# Nanobody designs against a PDZ domain-containing protein

The target is a PDZ domain-containing protein from Lophotrochozoa.

Target sequence: MSLLTLEAKLERTEPGTPWGFRMQGGKDFSSPLTIQRVNPGSLAAKCGLQVGDIILKIGNTDTNTLRHKEAQNSILQAGNRLDLLLQR

Starting nanobody, numbered sequentially along the chain: EVQLVESGGGLVQPGGSLRLSCAASGSDFDILVMAWYRQAPGKGRELVAGINFLGWTKYADSVKGRFTISRDNAKNTLYLQMNSLRPEDTAVYYCAFDVKSRRTGKIPDYWGQGTLVTVSS

Backbone model:
């Protein structure tokens, strides 16, 4: 067993292109914000996101302060670049 | 640069308790994860417990319910409370800090020199 933190830097050419992952958890669920699904062939898959990754930061925002919908909004407002800090 | 100094190791009977401390010194840095590893004679170094900057913890199955990791963020000090110790917990215990993710590596950035824990009758 090991403890691993990773940066993921996702880029897209337009905001309408989906990142290709889904999350579960958040402050309102009293559980870590965690990647639930990674769509095959997506930007998320190509950047190496994996189901079970805990999302520690979205950009500069610590995720322990975010309700689920706030985390979704933070990702939506990322524009063409999305920086995530993950714990695997 | 970060320097880590462990303390609290020693000889203890099975069923006993020890509390390990790890004091960190150095320039300001963003600590992402603090962890305890151990290495028994003839074995590789293994993760015992970790705590990230959000306060979330992870434990090896062999120590769950017996060991508790904690930290004092103001002092950059990491603790490991070890209860119900068993002979198989005998090892050199190392603290390790991972600061600012700079790679995909599984090896923390900074390691202490280790403190010996011996559990024997």
């Amino acid at each position: 067993m090991s403890l691993l933190t990773l940066e993921a830097k996702l880029e897209r050419t337009e905001p309408g292109t989906p990142w290709g992952f889904r999350m579960q958890g958040g402050k309102d669920f009293s559980s870590p914000l965690t990647i639930q699904r990674v769509n095959p062939g997506s930007l998320a898959a190509k950047c190496g996101l994996q189901v079970g990754d805990i999302i520690l930061k979205i950009g500069n925002t610590d995720t322990n302060t975010l309700r689920h919908k706030e985390a979704q909004n933070s990702i939506l407002q990322a524009g063409n670049r999305l920086d995530l800090l993950l714990q695997r | 640069e970060v320097q880590l100094v462990e303390s609290g190791g020693g000889l203890v009977q099975p069923g006993g308790s020890l509390r390990l401390s790890c004091a960190a010194s150095g320039s300001d840095f963003d600590i992402l994860v603090m962890a305890w590893y151990r290495q028994a004679p003839g074995k590789g170094r293994e993760l015992v417990a970790g705590i990230n900057f959000l306060g979330w913890t992870k434990y090896a199955d062999s120590v769950k319910g017996r060991f508790t990791i904690s930290r004092d963020n103001a002092k950059n000090t990491l603790y490991l409370q070890m209860n119900s110790l068993r002979p198989e917990d005998t090892a050199v215990y190392y603290c390790a800090f991972d600061v600012k993710s700079r790679r995909t590596g599984k090896i923390p950035d900074y390691w202490g020199q280790g403190t010996l824990v011996t559990v024997s009758s």

All structures and outcomes here are model predictions, not experimental measurements.

## Tryptophan at 103

What does tryptophan in place of Arg103, in the binder's CDR3, do to the starting design?

Computed binding goes down. Arg103 only grazes the target's Thr5 and Leu6, yet with a rigid aromatic ring replacing its flexible, charged side chain, the model cannot place the binder reliably. Such light contacts do not explain the loss. The starting design is kept.

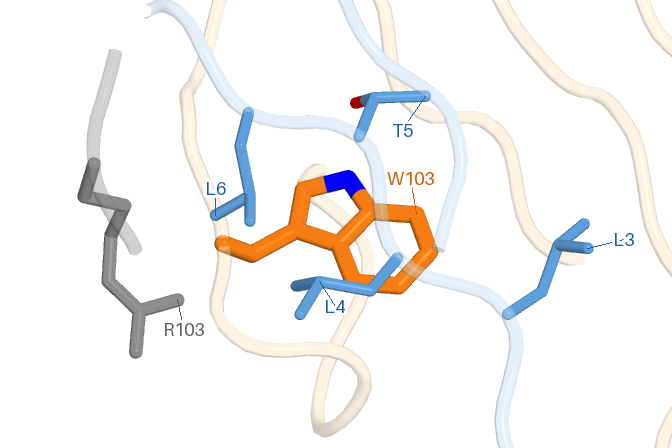
Tryptophan in place of Arg103, overlaid on the earlier pose near target Leu3 to Leu6, with the old side chain gray, the new one orange and the target's residues blue. Here and below, any dashes link polar atoms that lie close in one sampled model; the description keeps to bonds found in a majority of the models.

## Serine at 105

How does the binder fare with serine in place of Gly105, also in CDR3?

Predicted affinity is essentially unchanged. Glycine brushes the target's Leu4, and serine extends that faint contact to Thr5 and Leu6. There seems to be room for a small polar side chain, but little to gain from it. Gly105 stays.

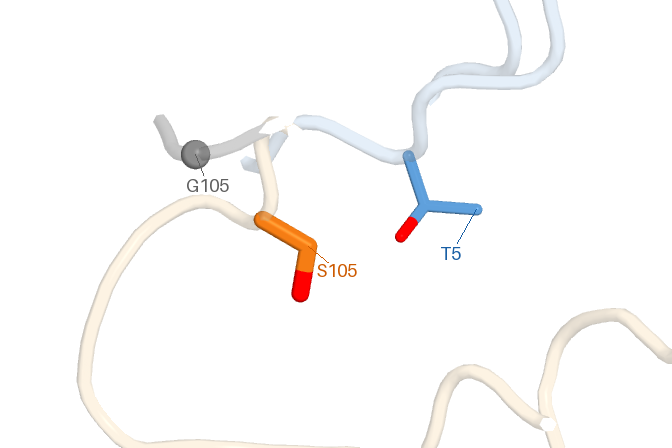
Serine in place of Gly105, with target Thr5.

## Threonine at 28 and leucine at 103

What about threonine in place of Asp28 in CDR1, with leucine in place of Arg103?

The binder is far less likely to bind, by the model, and its pose becomes uncertain. Asp28 has no lasting contact with the target, and Arg103 only a marginal one. Both hydrophobic replacements for Arg103 accompany an unreliable pose, so its charge may matter, although Thr28 could share the blame here. Neither mutation is kept.

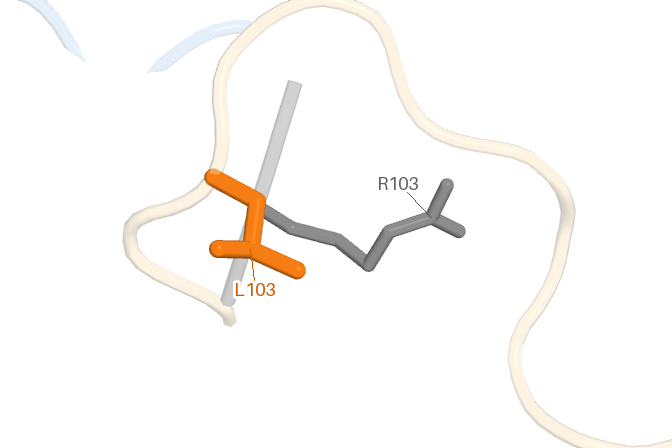
Leucine in place of Arg103, with no target residue close enough to draw.

## Leucine at 98 and arginine at 106

What happens in CDR3 with leucine in place of Asp98 and arginine in place of Lys106?

Predicted affinity decreases, and the model settles on no dependable pose. In the starting design, Asp98 hydrogen-bonds to the target's Thr5 and Lys106 rests against its Leu4. Leucine's side chain cannot form such a bond, while arginine keeps the charge but has a broader tip. Either change could be responsible, and both are dropped.

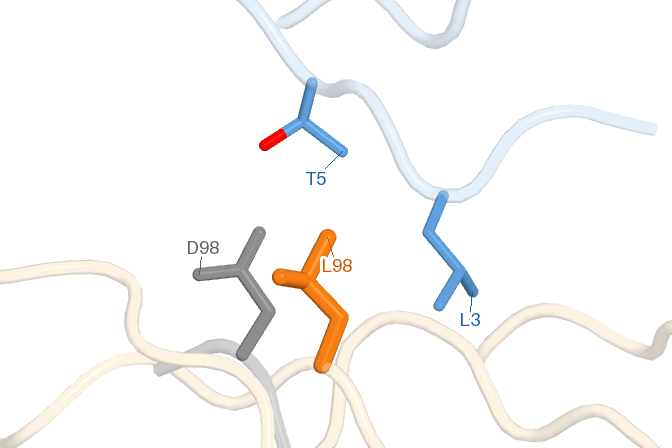
Leucine in place of Asp98, with target Leu3 and Thr5.

## Serine at 32 and histidine at 53

How do serine in place of Leu32 in CDR1 and histidine in place of Phe53 in CDR2 affect the design?

Computed binding falls sharply, leaving no trustworthy pose. Phe53 lies against the target's Leu56, Lys57 and Leu85, strand residues that offer hydrocarbon surface to its ring, and Leu32 skims Thr5 and Leu85. Both replacements are smaller and more polar, so lost hydrophobic contact is a plausible cause. The starting design remains the best design so far.

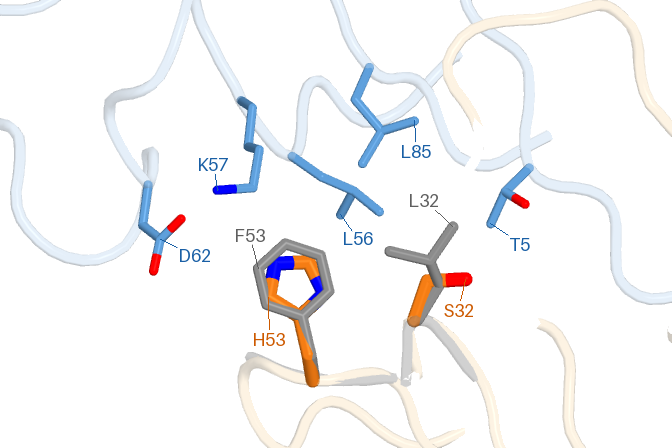
Histidine in place of Phe53 and serine in place of Leu32, overlaid on the earlier pose near target Thr5, Leu56, Lys57, Asp62 and Leu85.

## Proline at 57

What comes of proline in place of Thr57, in the binder's CDR2?

The binder is more likely to bind, by the model. Neither residue holds a contact with the target, and the hydrogen bond from Asp98 to target Thr5 disappears, so contacts do not explain the gain. Proline restricts the backbone and may steady the neighboring Trp56, which sits on the target's Pro32, Ile54, Leu56 and Asn64. This becomes the best design so far.

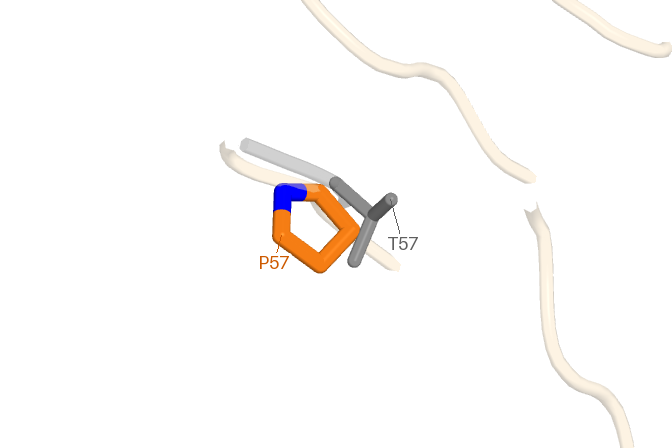
Proline in place of Thr57, with no target residue close enough to draw.

## Isoleucine at 33 and glutamine at 34

How does CDR1 respond to isoleucine in place of Val33 and glutamine in place of Met34?

Predicted affinity increases. Valine contacts the target's Leu3, while isoleucine, one carbon larger, also reaches Thr5. Position 34 stays off the interface, and binder Lys58 loses a contact with target Leu3. The added hydrophobic reach is an appealing explanation, though this design cannot separate the two mutations. Both are carried forward.

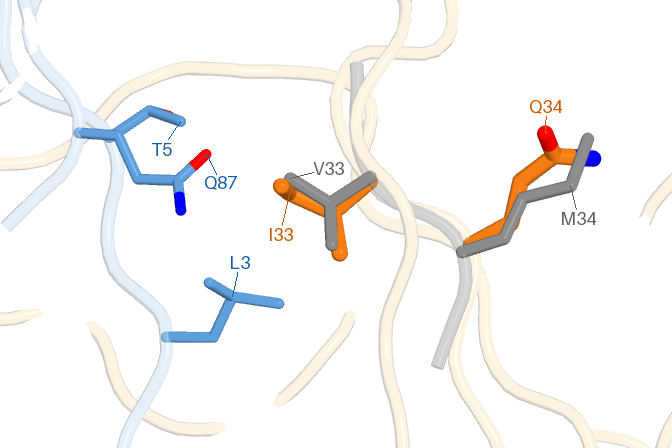
Isoleucine in place of Val33 and glutamine in place of Met34, with target Leu3, Thr5 and Gln87.

## Isoleucine at 32 and tyrosine at 102

What is the effect of isoleucine in place of Leu32, with tyrosine in place of Arg102 in CDR3?

Computed binding goes down, despite new contacts. Ile32 presses on the target's Thr5, which leucine only skims, Tyr102 lies against its Glu7 and Leu85, and binder Lys58 returns to Leu3. However, the backbone hydrogen bond between Arg102 and Thr5 is gone, as is a positive charge near the acidic Glu7. These losses may outweigh the extra packing, or isoleucine may fit poorly. Neither mutation is kept.

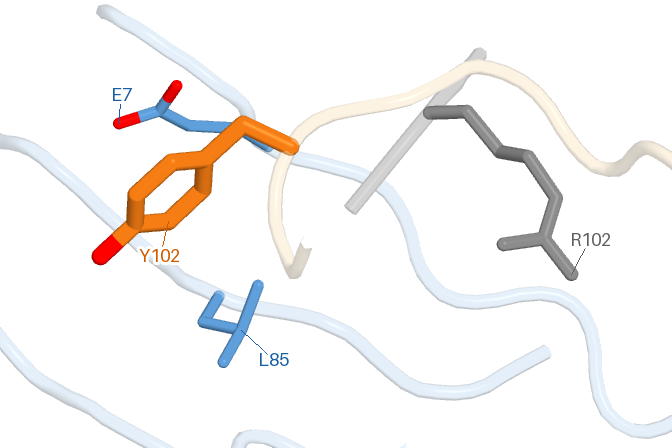
Tyrosine in place of Arg102, with the earlier binder overlaid on the new pose near target Glu7 and Leu85.

## Proline at 31 and isoleucine at 59

What follows from proline in place of Ile31 in CDR1 and isoleucine in place of Tyr59 in CDR2?

Computed binding goes up. Position 31 makes no steady contact either way, and position 59 just brushes the target's Met1 before and after. The contacts offer no reason, though a stiffer CDR1 is one possibility. Both mutations join the best design so far.

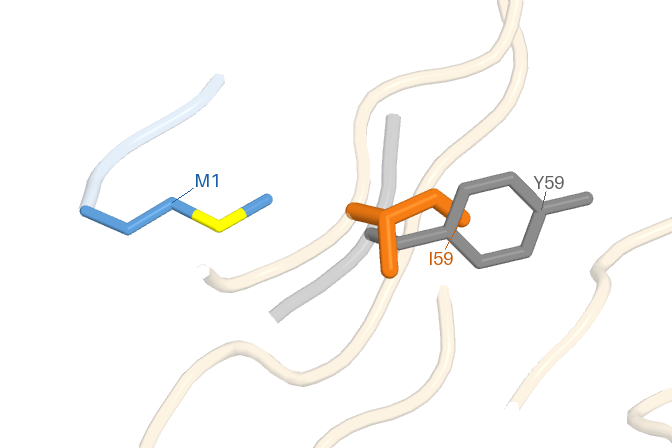
Isoleucine in place of Tyr59, with target Met1.

## Arginine at 58 and 100

What about arginine in place of Lys58 in CDR2 and arginine in place of Lys100 in CDR3?

By the model, the binder is less likely to bind. Arg58 keeps lysine's contact with target Met1 and its hydrogen bond to the Ser2 backbone, and adds Leu3. Position 100 trades a glancing touch on Thr5 for one on Glu7, and binder Asp98 regains its bond to Thr5. With charge preserved and contacts gained, the decline has no evident cause. Both lysines stay.

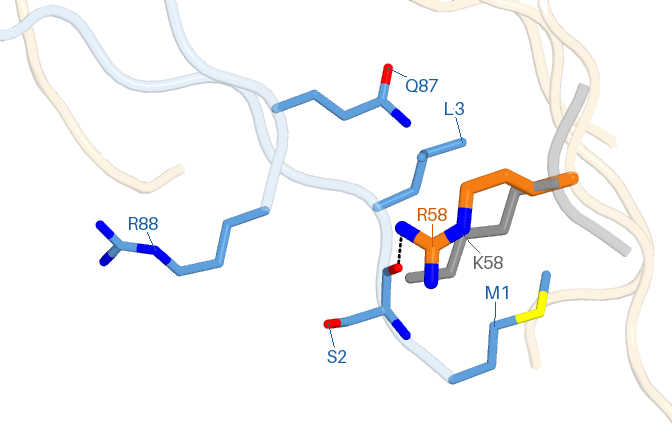
Arginine in place of Lys58, with target Met1, Ser2, Leu3, Gln87 and Arg88.

## Glutamate at 98

What does glutamate in place of Asp98 do in CDR3?

Predicted affinity increases. Aspartate has no steady contact at this stage, whereas glutamate lies along the target's Leu4 and Thr5 and hydrogen-bonds to both the backbone and the side chain of Thr5. One extra methylene apparently brings the carboxylate within reach of this strand.

The pose shifts as well. Binder Ile33 picks up Leu4, and framework Tyr37 meets Ser2 and hydrogen-bonds to the Leu3 backbone, while Lys58 lets go of Met1 and Ser2. Glu98 is carried forward.

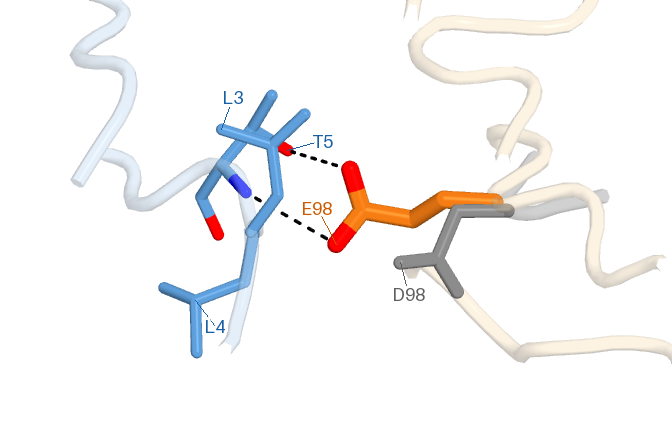
Glutamate in place of Asp98, with target Leu3, Leu4 and Thr5.

## Phenylalanine at 33 and leucine at 58

How does the design take phenylalanine in place of Ile33 and leucine in place of Lys58?

Predicted affinity decreases steeply. Ile33 spans the target's Leu3, Leu4 and Thr5, but phenylalanine retains only Leu3. Leu58 gives up lysine's contact with Leu3 and merely grazes Gln87, and binder Tyr37 loses its hold on Ser2 and Leu3. The ring may be too bulky to nestle against the strand, though Leu58 could contribute. Both mutations are discarded.

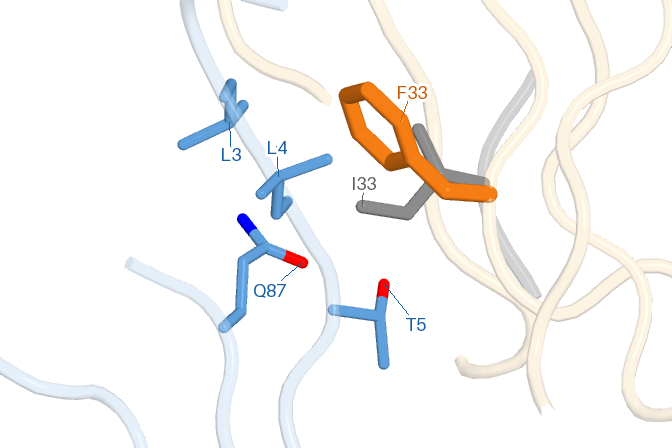
Phenylalanine in place of Ile33, with target Leu3, Leu4, Thr5 and Gln87.

## Isoleucine at 32

What happens with isoleucine in place of Leu32 on its own?

Computed binding goes down. Both side chains rest on the target's Thr5, but with isoleucine the neighboring Ile33 loses Leu4 and Thr5, and Tyr37 loses Ser2. Isoleucine branches closer to the backbone, which may nudge its neighbor out of position. That could also have contributed when it was paired with Tyr102. Leu32 stays.

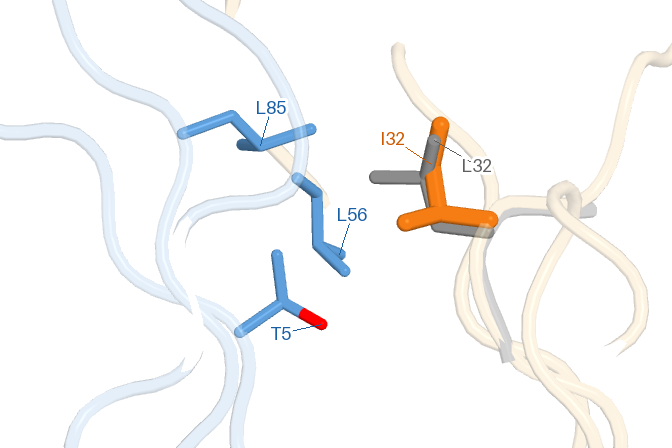
Isoleucine in place of Leu32, with target Thr5, Leu56 and Leu85.

## Valine at 33

What about valine in place of Ile33, restoring the starting residue?

The binder becomes much less likely to bind, by the model. Where isoleucine covers target Leu3, Leu4 and Thr5, valine only brushes Thr5. Binder Leu32 also loses Thr5, and Glu98 no longer rests on Leu4. This single mutation shows that isoleucine matters in the current pose, probably because its extra carbon fills space against the strand. Ile33 is retained.

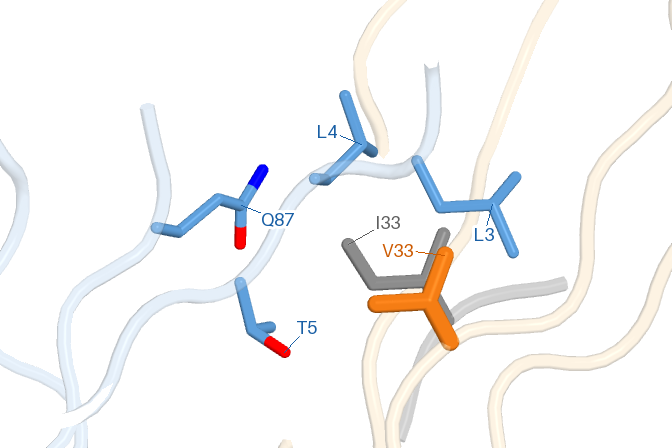
Valine in place of Ile33, with target Leu3, Leu4, Thr5 and Gln87.

## Leucine at 102

How does leucine in place of Arg102 play out in CDR3?

Predicted affinity decreases. Neither residue has a steady target contact in this pose, but over in CDR2, Trp56 leaves the target's Ile54, Leu56 and Asn64 for Ser30 and Ser31. Losing that largely hydrophobic seat may be the cost, although the contacts do not show how position 102 moves it. Arg102 stays.

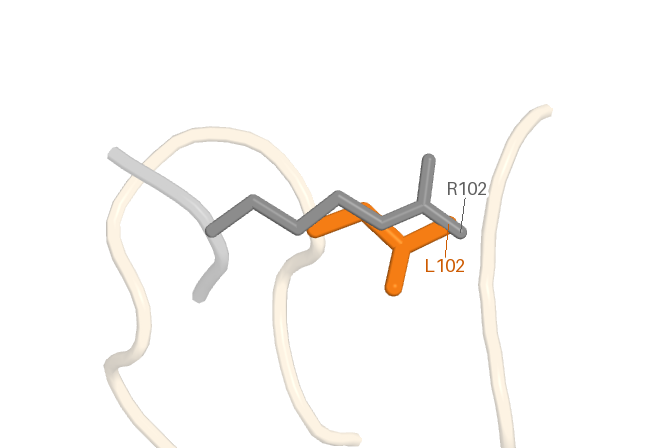
Leucine in place of Arg102, with no target residue close enough to draw.

## Tyrosine at 98 and 100

What is the result of tyrosine in place of Glu98 and tyrosine in place of Lys100?

Computed binding drops heavily. Tyr98 contacts only the target's Leu3, giving up glutamate's hydrogen bonds to Thr5, and Tyr100 loses the salt bridge that lysine now makes with Glu7. The pose shifts: binder Ile33 loses Leu4, and Tyr37 loses Ser2 and Leu3. New contacts from binder Lys58 to the target's Arg88 backbone and from Ala60 to Met1 apparently cannot make up for these losses. Neither tyrosine is kept.

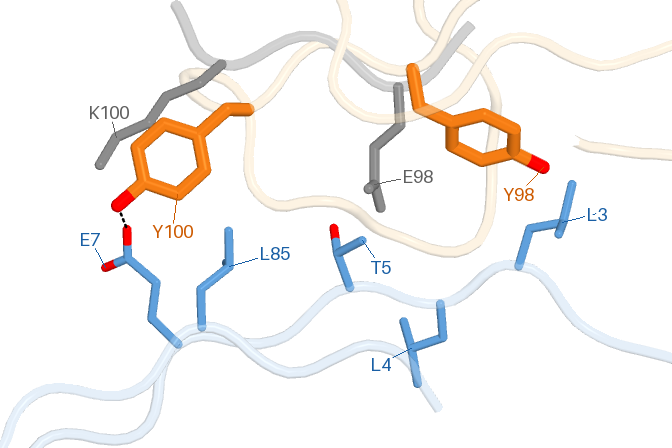
Tyrosine in place of Glu98 and of Lys100, with target Leu3, Leu4, Thr5, Glu7 and Leu85.

## What this target wants

Which design comes out best, and what do the predictions favor?

The best design carries Pro31, Ile33, Gln34, Pro57, Ile59 and Glu98. It is far more likely to bind than the starting design, by the model, and its interface is predicted with confidence.

Final sequence: EVQLVESGGGLVQPGGSLRLSCAASGSDFDPLIQAWYRQAPGKGRELVAGINFLGWPKIADSVKGRFTISRDNAKNTLYLQMNSLRPEDTAVYYCAFEVKSRRTGKIPDYWGQGTLVTVSS

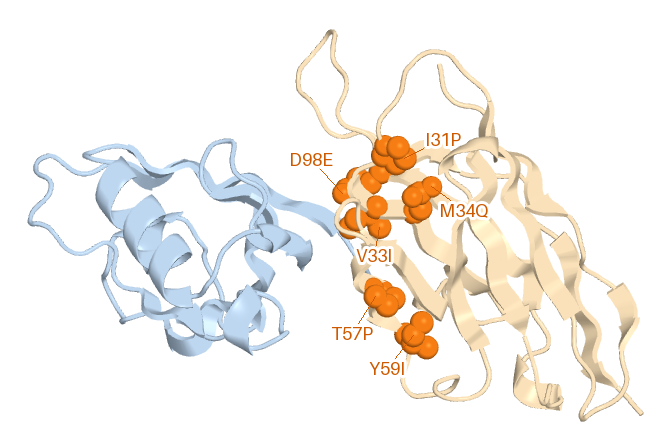
The whole final complex, with the target pale blue, the binder pale orange and side chains that differ from the start as orange spheres.

The predictions favor a close fit along the target's N-terminal segment, Met1 to Glu7. Binder position 33 wants a medium-sized branched side chain, isoleucine, across Leu3 to Thr5, with leucine beside it at 32. Position 98 wants an acid long enough to hydrogen-bond to Thr5, and lysine at 100 complements Glu7, which Ile107 also contacts. Framework Tyr37 and Leu47 hydrogen-bond to the segment's backbone, and Lys58 rests on Leu3.

The other anchor is CDR2, where hydrophobic Phe53, Leu54 and Trp56 gather around the target's Leu56 and Asn52 hydrogen-bonds to its Gln87. Of these, only Phe53 is mutated, and only in a pair, so their roles rest mainly on modelled contacts. Proline is favored at 57 and, together with Ile59, at 31, perhaps for loop rigidity.

The predictions argue against valine at 33, isoleucine at 32 and hydrophobic replacements for Arg102 or Arg103. On the weaker evidence of paired mutations, they also disfavor polar residues at 32 and 53, an aromatic ring at 33, and removing the charges at 98 and 100.